The binder, a nanobody, covered a surface of a protein adenylyltransferase from the DPANN group where helical residues, several of them phenylalanines, lay beside a strand of mixed hydrophobic and acidic side chains. All structures here were computer models, and every effect on binding was predicted from them rather than measured.

Target sequence: MEINKKRIIEELKGKKDELKERGVKRIGLFGSYVKENQNKNSDIDFLVEFENVSADNFFGVFFLLERLFNKKIDLIEIKNLRNELKNVLKEAQYVQI

Starting nanobody, numbered sequentially along the chain: QVQLQESGGGLVQPGGSLRLSCAASGFTFSEYDMYWVRQAPEKGLEWVSTIEADGNTKYYKDSVKGRFTVSRDNAKNTLYLQMNSLKPEDAAQYYCATIDRRYGGTIYRGQGTQVTVSS

Here is the predicted structure of the unmutated complex.
């Protein structure tokens, strides 16, 4: 089954309870998948905002996404987003947790 | 191309010791914090230890503090985990990992090495 923006957003909504247990406030899709110009080799790019970040929660979310989509995952905590890349905050499509 | 290769896992009795190694290539190892994480079949992923890039600052999950020691040799591009006083609850697939924050926080990890603790 082909992975696309609609499918990714639906899968994230289906995992709200697990994401909440990992301290996630919201998670956003950006990059080629939110723009719908991805190819088979495209990474899936996520932004995450935590209520309380920890190494355990960060890696836990990363592995959840990796298992869920079986693709290379790019996961950025919003507080660590570089200033040169802040425009991605506007392009992202968010799921509130 | 970032590559991480774990080794040193095996079967030990409770109270035993193992030393895990992680060979790194494809990036400037000495500039990156390194992590040990583990996964058991009935548990999700669990962070175990962090060592900062220069090797001077180390952090441990409470349940392993005093038993595990993380270290690195930046000249050899190698990360280590000395595991002493092993318990059945330490049995897991162990991964070394790093985070490349330059391009959006990409996580790299190896295929892991299995640690089994049984009587």
């Amino acid at each position: 089954m082909e992975i696309n923006k609609k499918r990714i957003i639906e899968e994230l909504k289906g995992k709200k309870d697990e994401l909440k247990e990992r301290g996630v406030k919201r998670i956003g899709l950006f990059g080629s998948y939110v723009k719908e110009n991805q190819n088979k080799n495209s990474d899936i790019d996520f932004l995450v905002e935590f209520e309380n970040v920890s190494a355990d929660n960060f890696f836990g979310v990363f592995f959840l996404l990796e298992r869920l989509f079986n693709k290379k995952i790019d996961l950025i905590e919003i507080k660590n987003l570089r200033n040169e890349l802040k425009n991605v905050l506007k392009e992202a499509q968010y799921v509130q947790i | 191309q970032v590559q991480l290769q774990e080794s040193g896992g095996g079967l030990v009795q409770p109270g035993g010791s193992l030393r895990l190694s992680c060979a790194a290539s494809g990036f400037t190892f000495s500039e990156y914090d390194m992590y040990w994480v583990r996964q058991a079949p009935e548990k999700g992923l669990e962070w175990v230890s962090t060592i900062e890039a220069d090797g001077n600052t180390k952090y441990y999950k409470d349940s392993v503090k005093g038993r595990f020691t993380v270290s690195r040799d930046n000249a050899k591009n190698t990360l280590y985990l000395q595991m002493n006083s092993l318990k059945p609850e330490d049995a897991a697939q162990y991964y070394c990992a790093t985070i490349d924050r330059r391009y959006g926080g990409t996580i790299y990890r190896g295929q892991g090495t299995q640690v089994t603790v049984s009587s």

In the starting model, binder residues Y35, V37, L45, A97, I99 and I107 gathered around target F59. Binder W47 rested against target A55 and D56, binder T106 hydrogen-bonded to target D74, and binder R109 lay against target F63 while forming a salt bridge with target E66. Each step made one substitution in the parent sequence, meaning the best design up to that point, and was judged against it.

## Step 1: R101->H

The R101->H substitution in CDR3 was predicted to be neutral for binding. Arginine had only grazed target N80 and R82, and histidine grazed R82 alone, so there was apparently little interaction to lose. The parent sequence was kept.

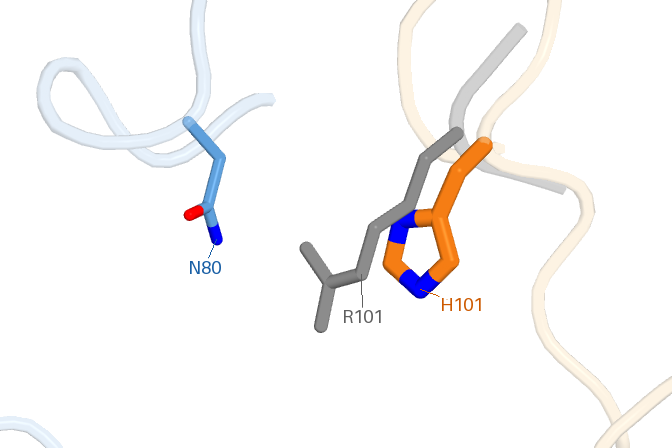
Binder R101->H near target N80, with the old side chain gray, the new one orange and the target blue. Throughout, dashed lines are the polar contacts of just the one model drawn; the text goes by what most predictions agree on, which may be fewer bonds.

## Step 2: I107->Y

According to the model, I107->Y in CDR3 likely had little effect on binding. Isoleucine had rested against target F58, F59 and F62, whereas tyrosine met F59, F62 and F63. Binder V37 lost its contact with target F59, and binder R109 its salt bridge to target E66. These losses may have offset the new aromatic packing, and isoleucine stayed.

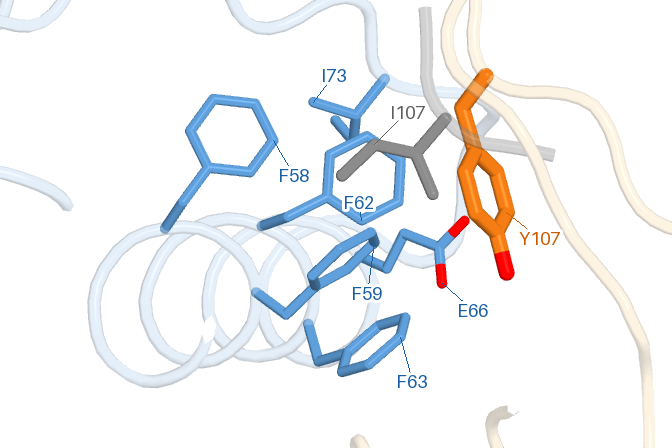
Binder I107->Y with target F58, F59, F62, F63, E66 and I73.

## Step 3: R101->K

With R101->K, the nanobody was expected to bind on a par with the parent sequence. Lysine preserved the positive charge and a faint contact with target R82, but no longer brushed N80. It was not adopted.

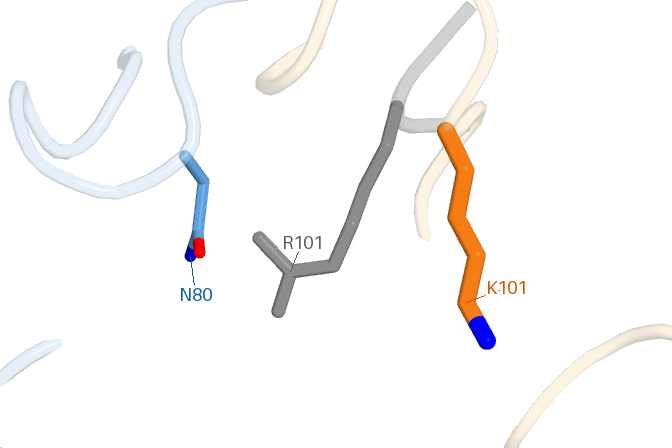
Binder R101->K near target N80.

## Step 4: Y32->F

The computed affinity of the CDR1 variant Y32->F stayed about level with that of the parent sequence. Neither ring made steady contact with the target, so removing the hydroxyl presumably left the interface alone. Tyrosine was retained.

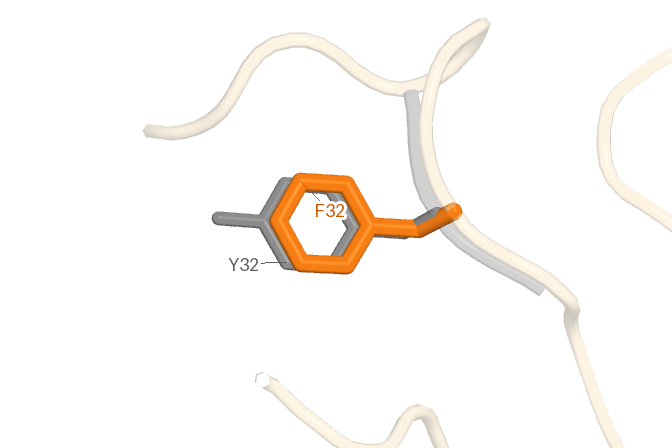
Binder Y32->F, with no target residue close enough to be drawn.

## Step 5: I107->F

The I107->F substitution was neutral for predicted binding. Like tyrosine, phenylalanine exchanged target F58 for F63 while keeping F59 and F62. Again binder V37 parted from target F59, and the salt bridge from binder R109 to target E66 disappeared. The repetition suggested that the bulky ring, rather than the hydroxyl, caused the disturbance. The parent sequence stood.

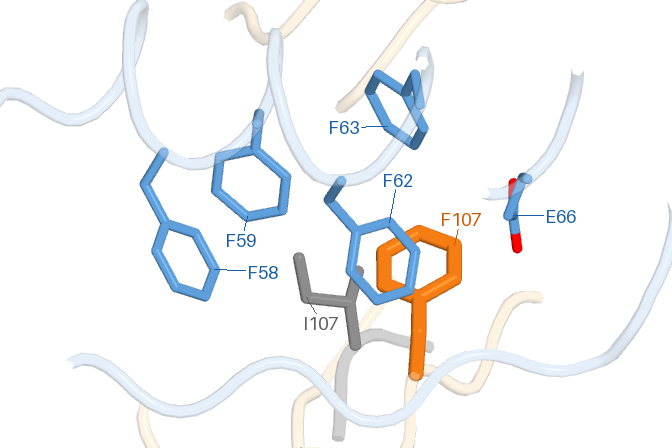
Binder I107->F with target F58, F59, F62, F63 and E66.

## Step 6: T106->A

The model indicated that T106->A in CDR3 likely left binding unchanged. Threonine had hydrogen-bonded to target D74, while alanine, which has no hydroxyl, only brushed it. The bond may have been worth little because water competes for such polar groups. Threonine was kept.

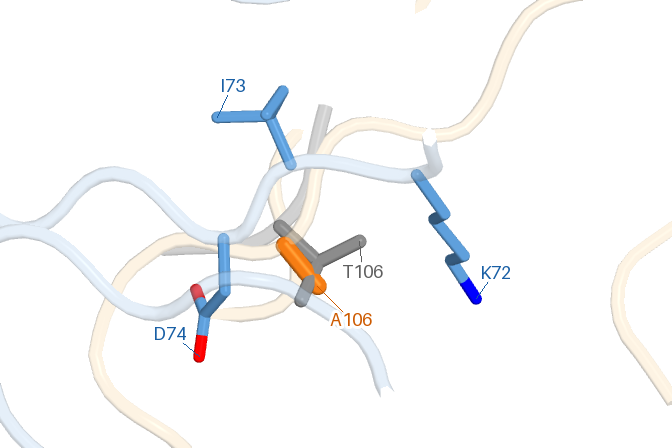
Binder T106->A with target K72, I73 and D74.

## Step 7: R101->D

The R101->D variant was predicted to bind about as tightly as the parent sequence. The short aspartate lost arginine's glancing contacts with target N80 and R82. Although opposite in charge to R82, it formed no steady pairing, and it was set aside.

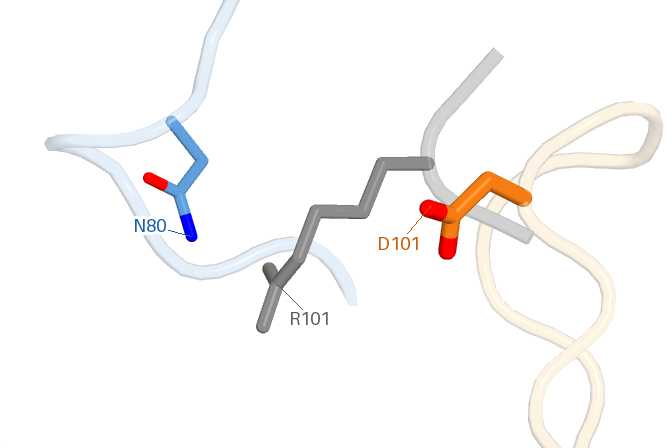
Binder R101->D near target N80.

## Step 8: Y103->N

After Y103->N in CDR3, modelled affinity remained near that of the parent sequence. Tyrosine had skimmed target D74, and the smaller asparagine made no lasting contact. The ring seemed to contribute little in this arrangement, and the parent sequence was unchanged.

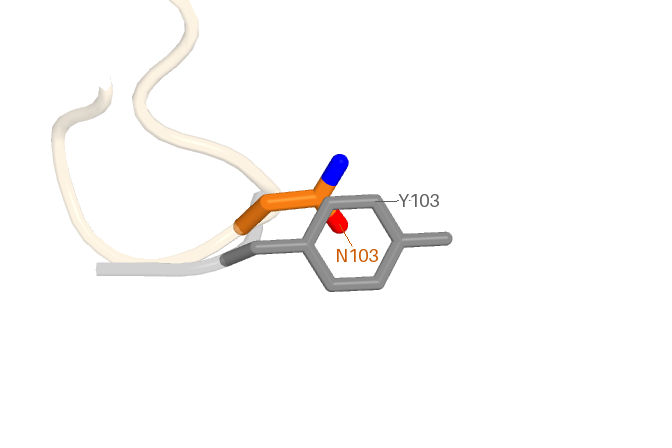
Binder Y103->N, with no target residue near enough to show.

## Step 9: G105->N

The G105->N substitution in CDR3 was computed to be neutral for binding. Glycine had lightly touched target D74, L75 and I76. Asparagine settled against target F58 and L75 and hydrogen-bonded to the L75 backbone. The cost of stripping water from an amide may have cancelled these gains, and glycine remained.

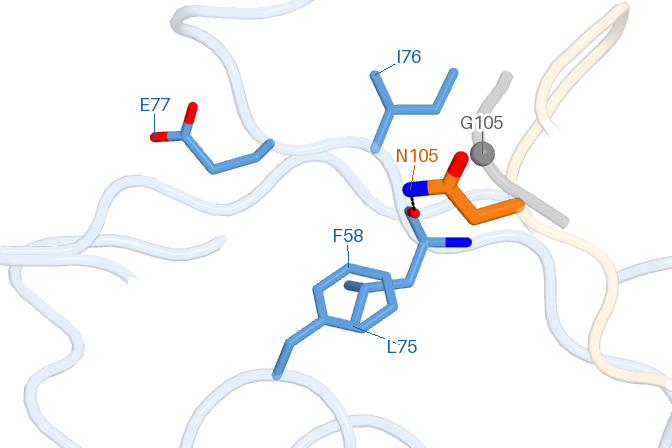
Binder G105->N with target F58, L75, I76 and E77.

## Step 10: G105->S

By the model's account, G105->S likely made little difference to binding. In place of glycine's light contacts along the target strand, serine met target F58 and hydrogen-bonded to N80. Binder R102 also gained a backbone hydrogen bond with target R82. Here too, new polar bonds may simply have replaced bonds to water, and the substitution was dropped.

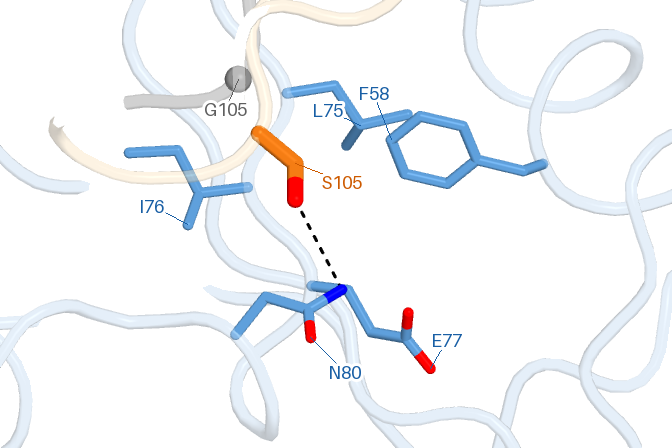
Binder G105->S with target F58, L75, I76, E77 and N80.

## Step 11: I99->V

With I99->V in CDR3, predicted binding was comparable to that of the parent sequence. Isoleucine had pressed against target F58 and F59, while valine, one carbon smaller, scarcely reached F59. The contacts did not explain why this loss was tolerated. Isoleucine was retained.

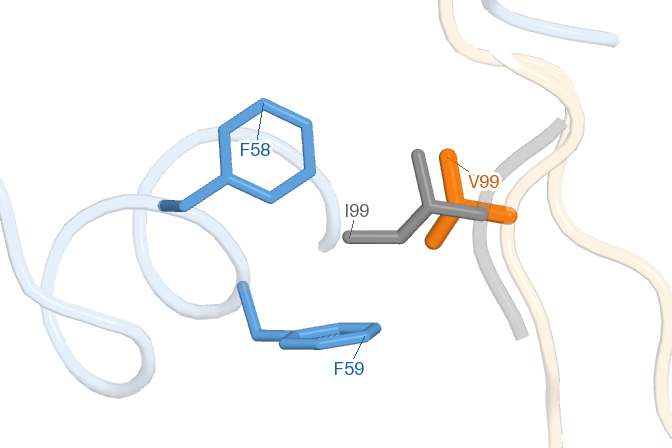
Binder I99->V with target F58 and F59.

## Step 12: T106->S

The expected affinity of the T106->S variant held roughly level. Serine kept the hydroxyl and the hydrogen bond to target D74, so threonine's methyl group appeared dispensable. Binder R102 gained a backbone hydrogen bond with target R82, without evident benefit. The parent sequence stood.

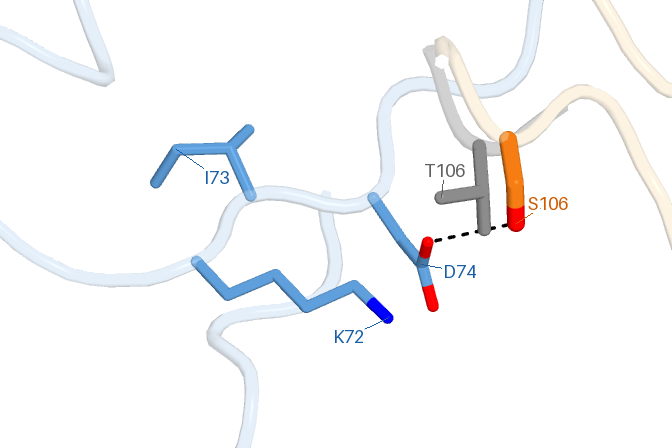
Binder T106->S with target K72, I73 and D74.

## Step 13: R101->Y

The R101->Y substitution neither helped nor hurt predicted binding. Of arginine's slight contacts with target N80 and R82, tyrosine kept only the first. Its ring found no surface to lie against, and it was not carried forward.

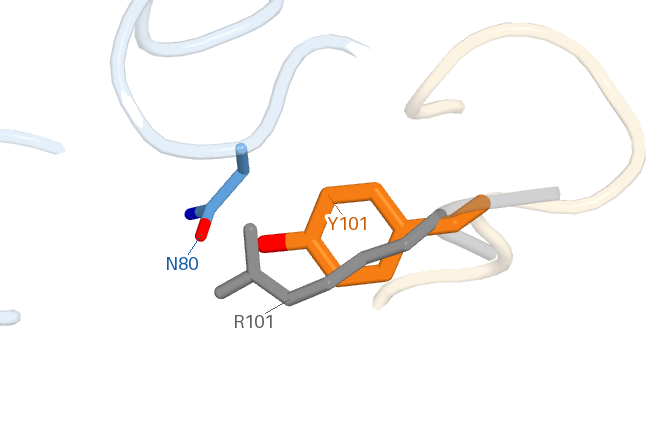
Binder R101->Y near target N80.

## Step 14: R101->T

In the model, R101->T likely had no appreciable effect on binding. Threonine grazed target R82 and lost the faint contact with N80. Basic, acidic, aromatic and small polar residues had now fared alike, suggesting that this position was peripheral in the parent sequence. Arginine stayed.

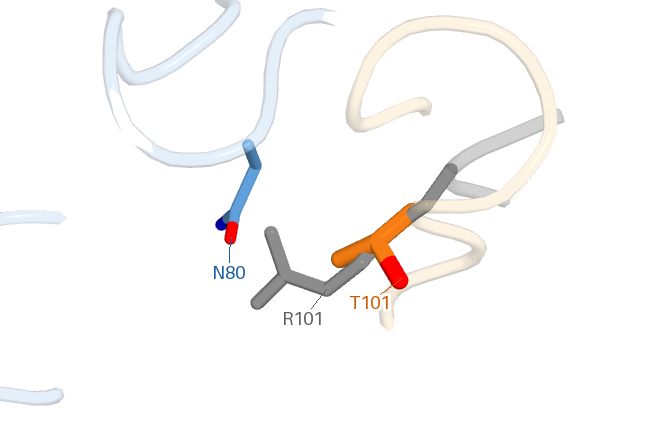
Binder R101->T near target N80.

## Step 15: Y103->S

The Y103->S variant was expected to bind much like the parent sequence. As with asparagine, the tenuous contact with target D74 vanished and nothing steady replaced it, which again implied that it mattered little. Tyrosine was kept.

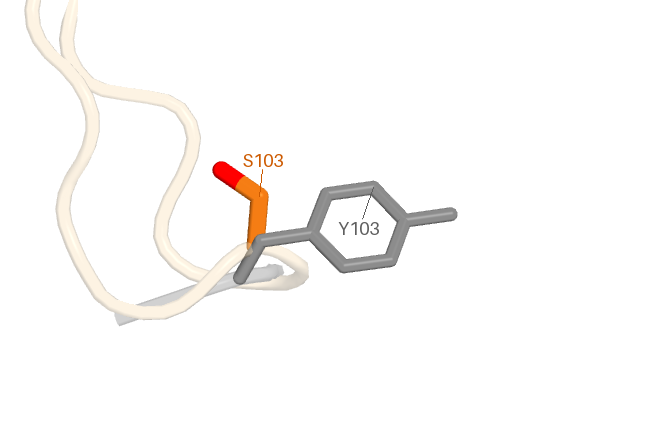
Binder Y103->S, with no target residue within drawing range.

## Step 16: G104->W

For G104->W in CDR3, computed affinity stayed close to that of the parent sequence. Glycine had only skirted target D74, L75 and I76, whereas tryptophan lay against the hydrophobic target residues F30, I76, L85 and V88. Such a patch ordinarily suits an indole ring, and the contacts left the lack of gain unexplained. Glycine remained.

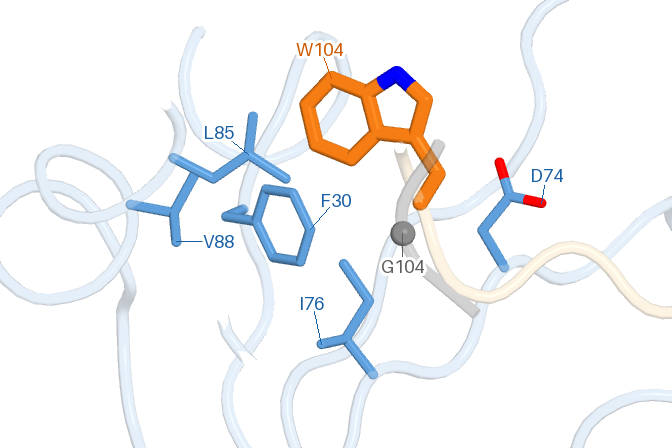
Binder G104->W with target F30, D74, I76, L85 and V88.

## Step 17: I107->M

The I107->M substitution greatly helped predicted binding, and the variant became the parent sequence. Methionine gave up isoleucine's contact with target F58, kept F59 and F62, and reached F63, while binder V37 lost touch with target F59.

Tyrosine and phenylalanine had made the same exchange, but only methionine did so without breaking the salt bridge between binder R109 and target E66. Its side chain is unbranched and flexible, with a polarizable sulfur that suits aromatic neighbours. A reasonable inference was that it fitted among the target's rings better than branched isoleucine, while avoiding the crowding caused by a rigid ring.

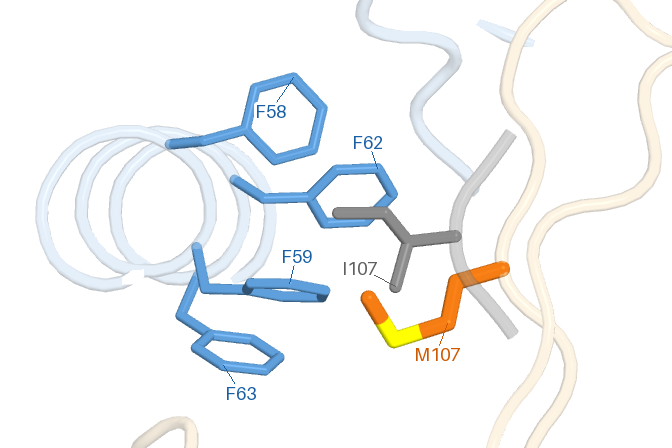
Binder I107->M with target F58, F59, F62 and F63.

## Step 18: I99->L

According to the model, I99->L, made in the parent sequence carrying M107, likely enhanced binding by a large margin, and it was kept. Isoleucine had contacted target F58 and F59, and leucine contacted only F59. Elsewhere in CDR3, binder R101 gained a salt bridge with target D74 and leaned against target I76, and binder Y103 settled against target N80. Binder T106 lost its hydrogen bonding to target D74.

Leucine has the same size as isoleucine but branches farther from the backbone, so it may have let the loop rearrange while holding on to target F59. Valine, which branches as isoleucine does, had brought no gain, although it was tested without M107.

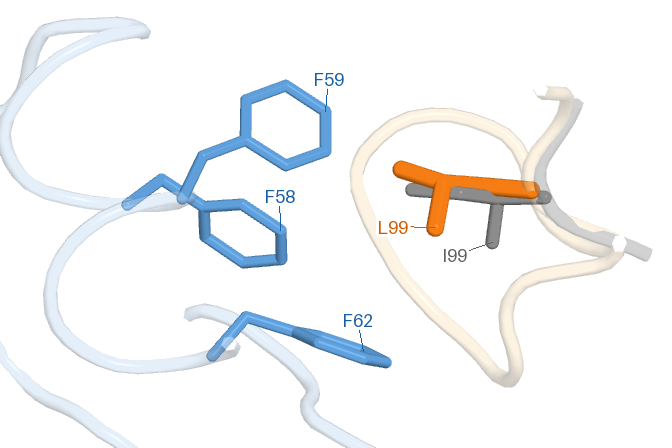
Binder I99->L with target F58, F59 and F62.

## The resulting design

The best design combined I99->L and I107->M. It was predicted to bind far better than the starting nanobody, and its interface was modelled with confidence.

Final sequence: QVQLQESGGGLVQPGGSLRLSCAASGFTFSEYDMYWVRQAPEKGLEWVSTIEADGNTKYYKDSVKGRFTVSRDNAKNTLYLQMNSLKPEDAAQYYCATLDRRYGGTMYRGQGTQVTVSS

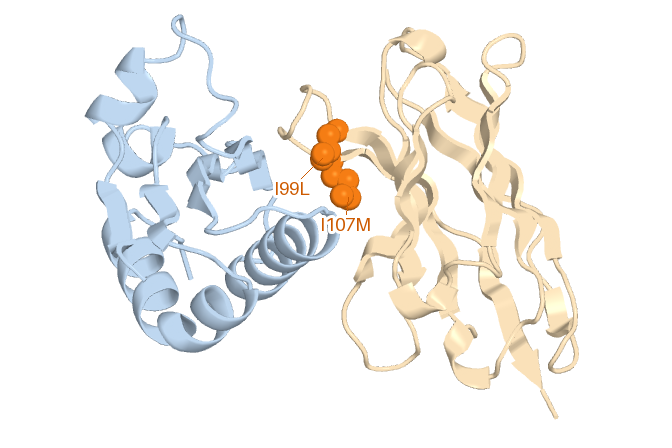
The whole final complex, with the target pale blue, the binder pale orange and the side chains from I99->L and I107->M as orange spheres.

The predictions favored a hydrophobic face fitted to the target's helical phenylalanines. Binder Y35, W47, L99 and M107 surrounded target F59, binder M107 also reached target F62 and F63, and binder V37 and L45 met target F63. The preferred side chains were leucine at binder position 99 and flexible methionine at 107.

Around this core, the favored design paired positive side chains with the target's acids: binder K61 with target D56, binder R109 with target E66, and binder R101 with target D74. Binder G105 joined target L75 through a hydrogen bond between backbones. Binder positions 101 and 103 had tolerated substitution while they made little contact, and that tolerance should not be assumed once they are engaged.

No substitution was predicted to be clearly harmful, but extra polar contacts at binder position 105 and extra bulk at 104 brought no gain. The predictions chiefly favored avoiding aromatic rings at binder position 107, and covering the target's phenylalanines with adaptable hydrophobic side chains that left the neighbouring salt bridge intact.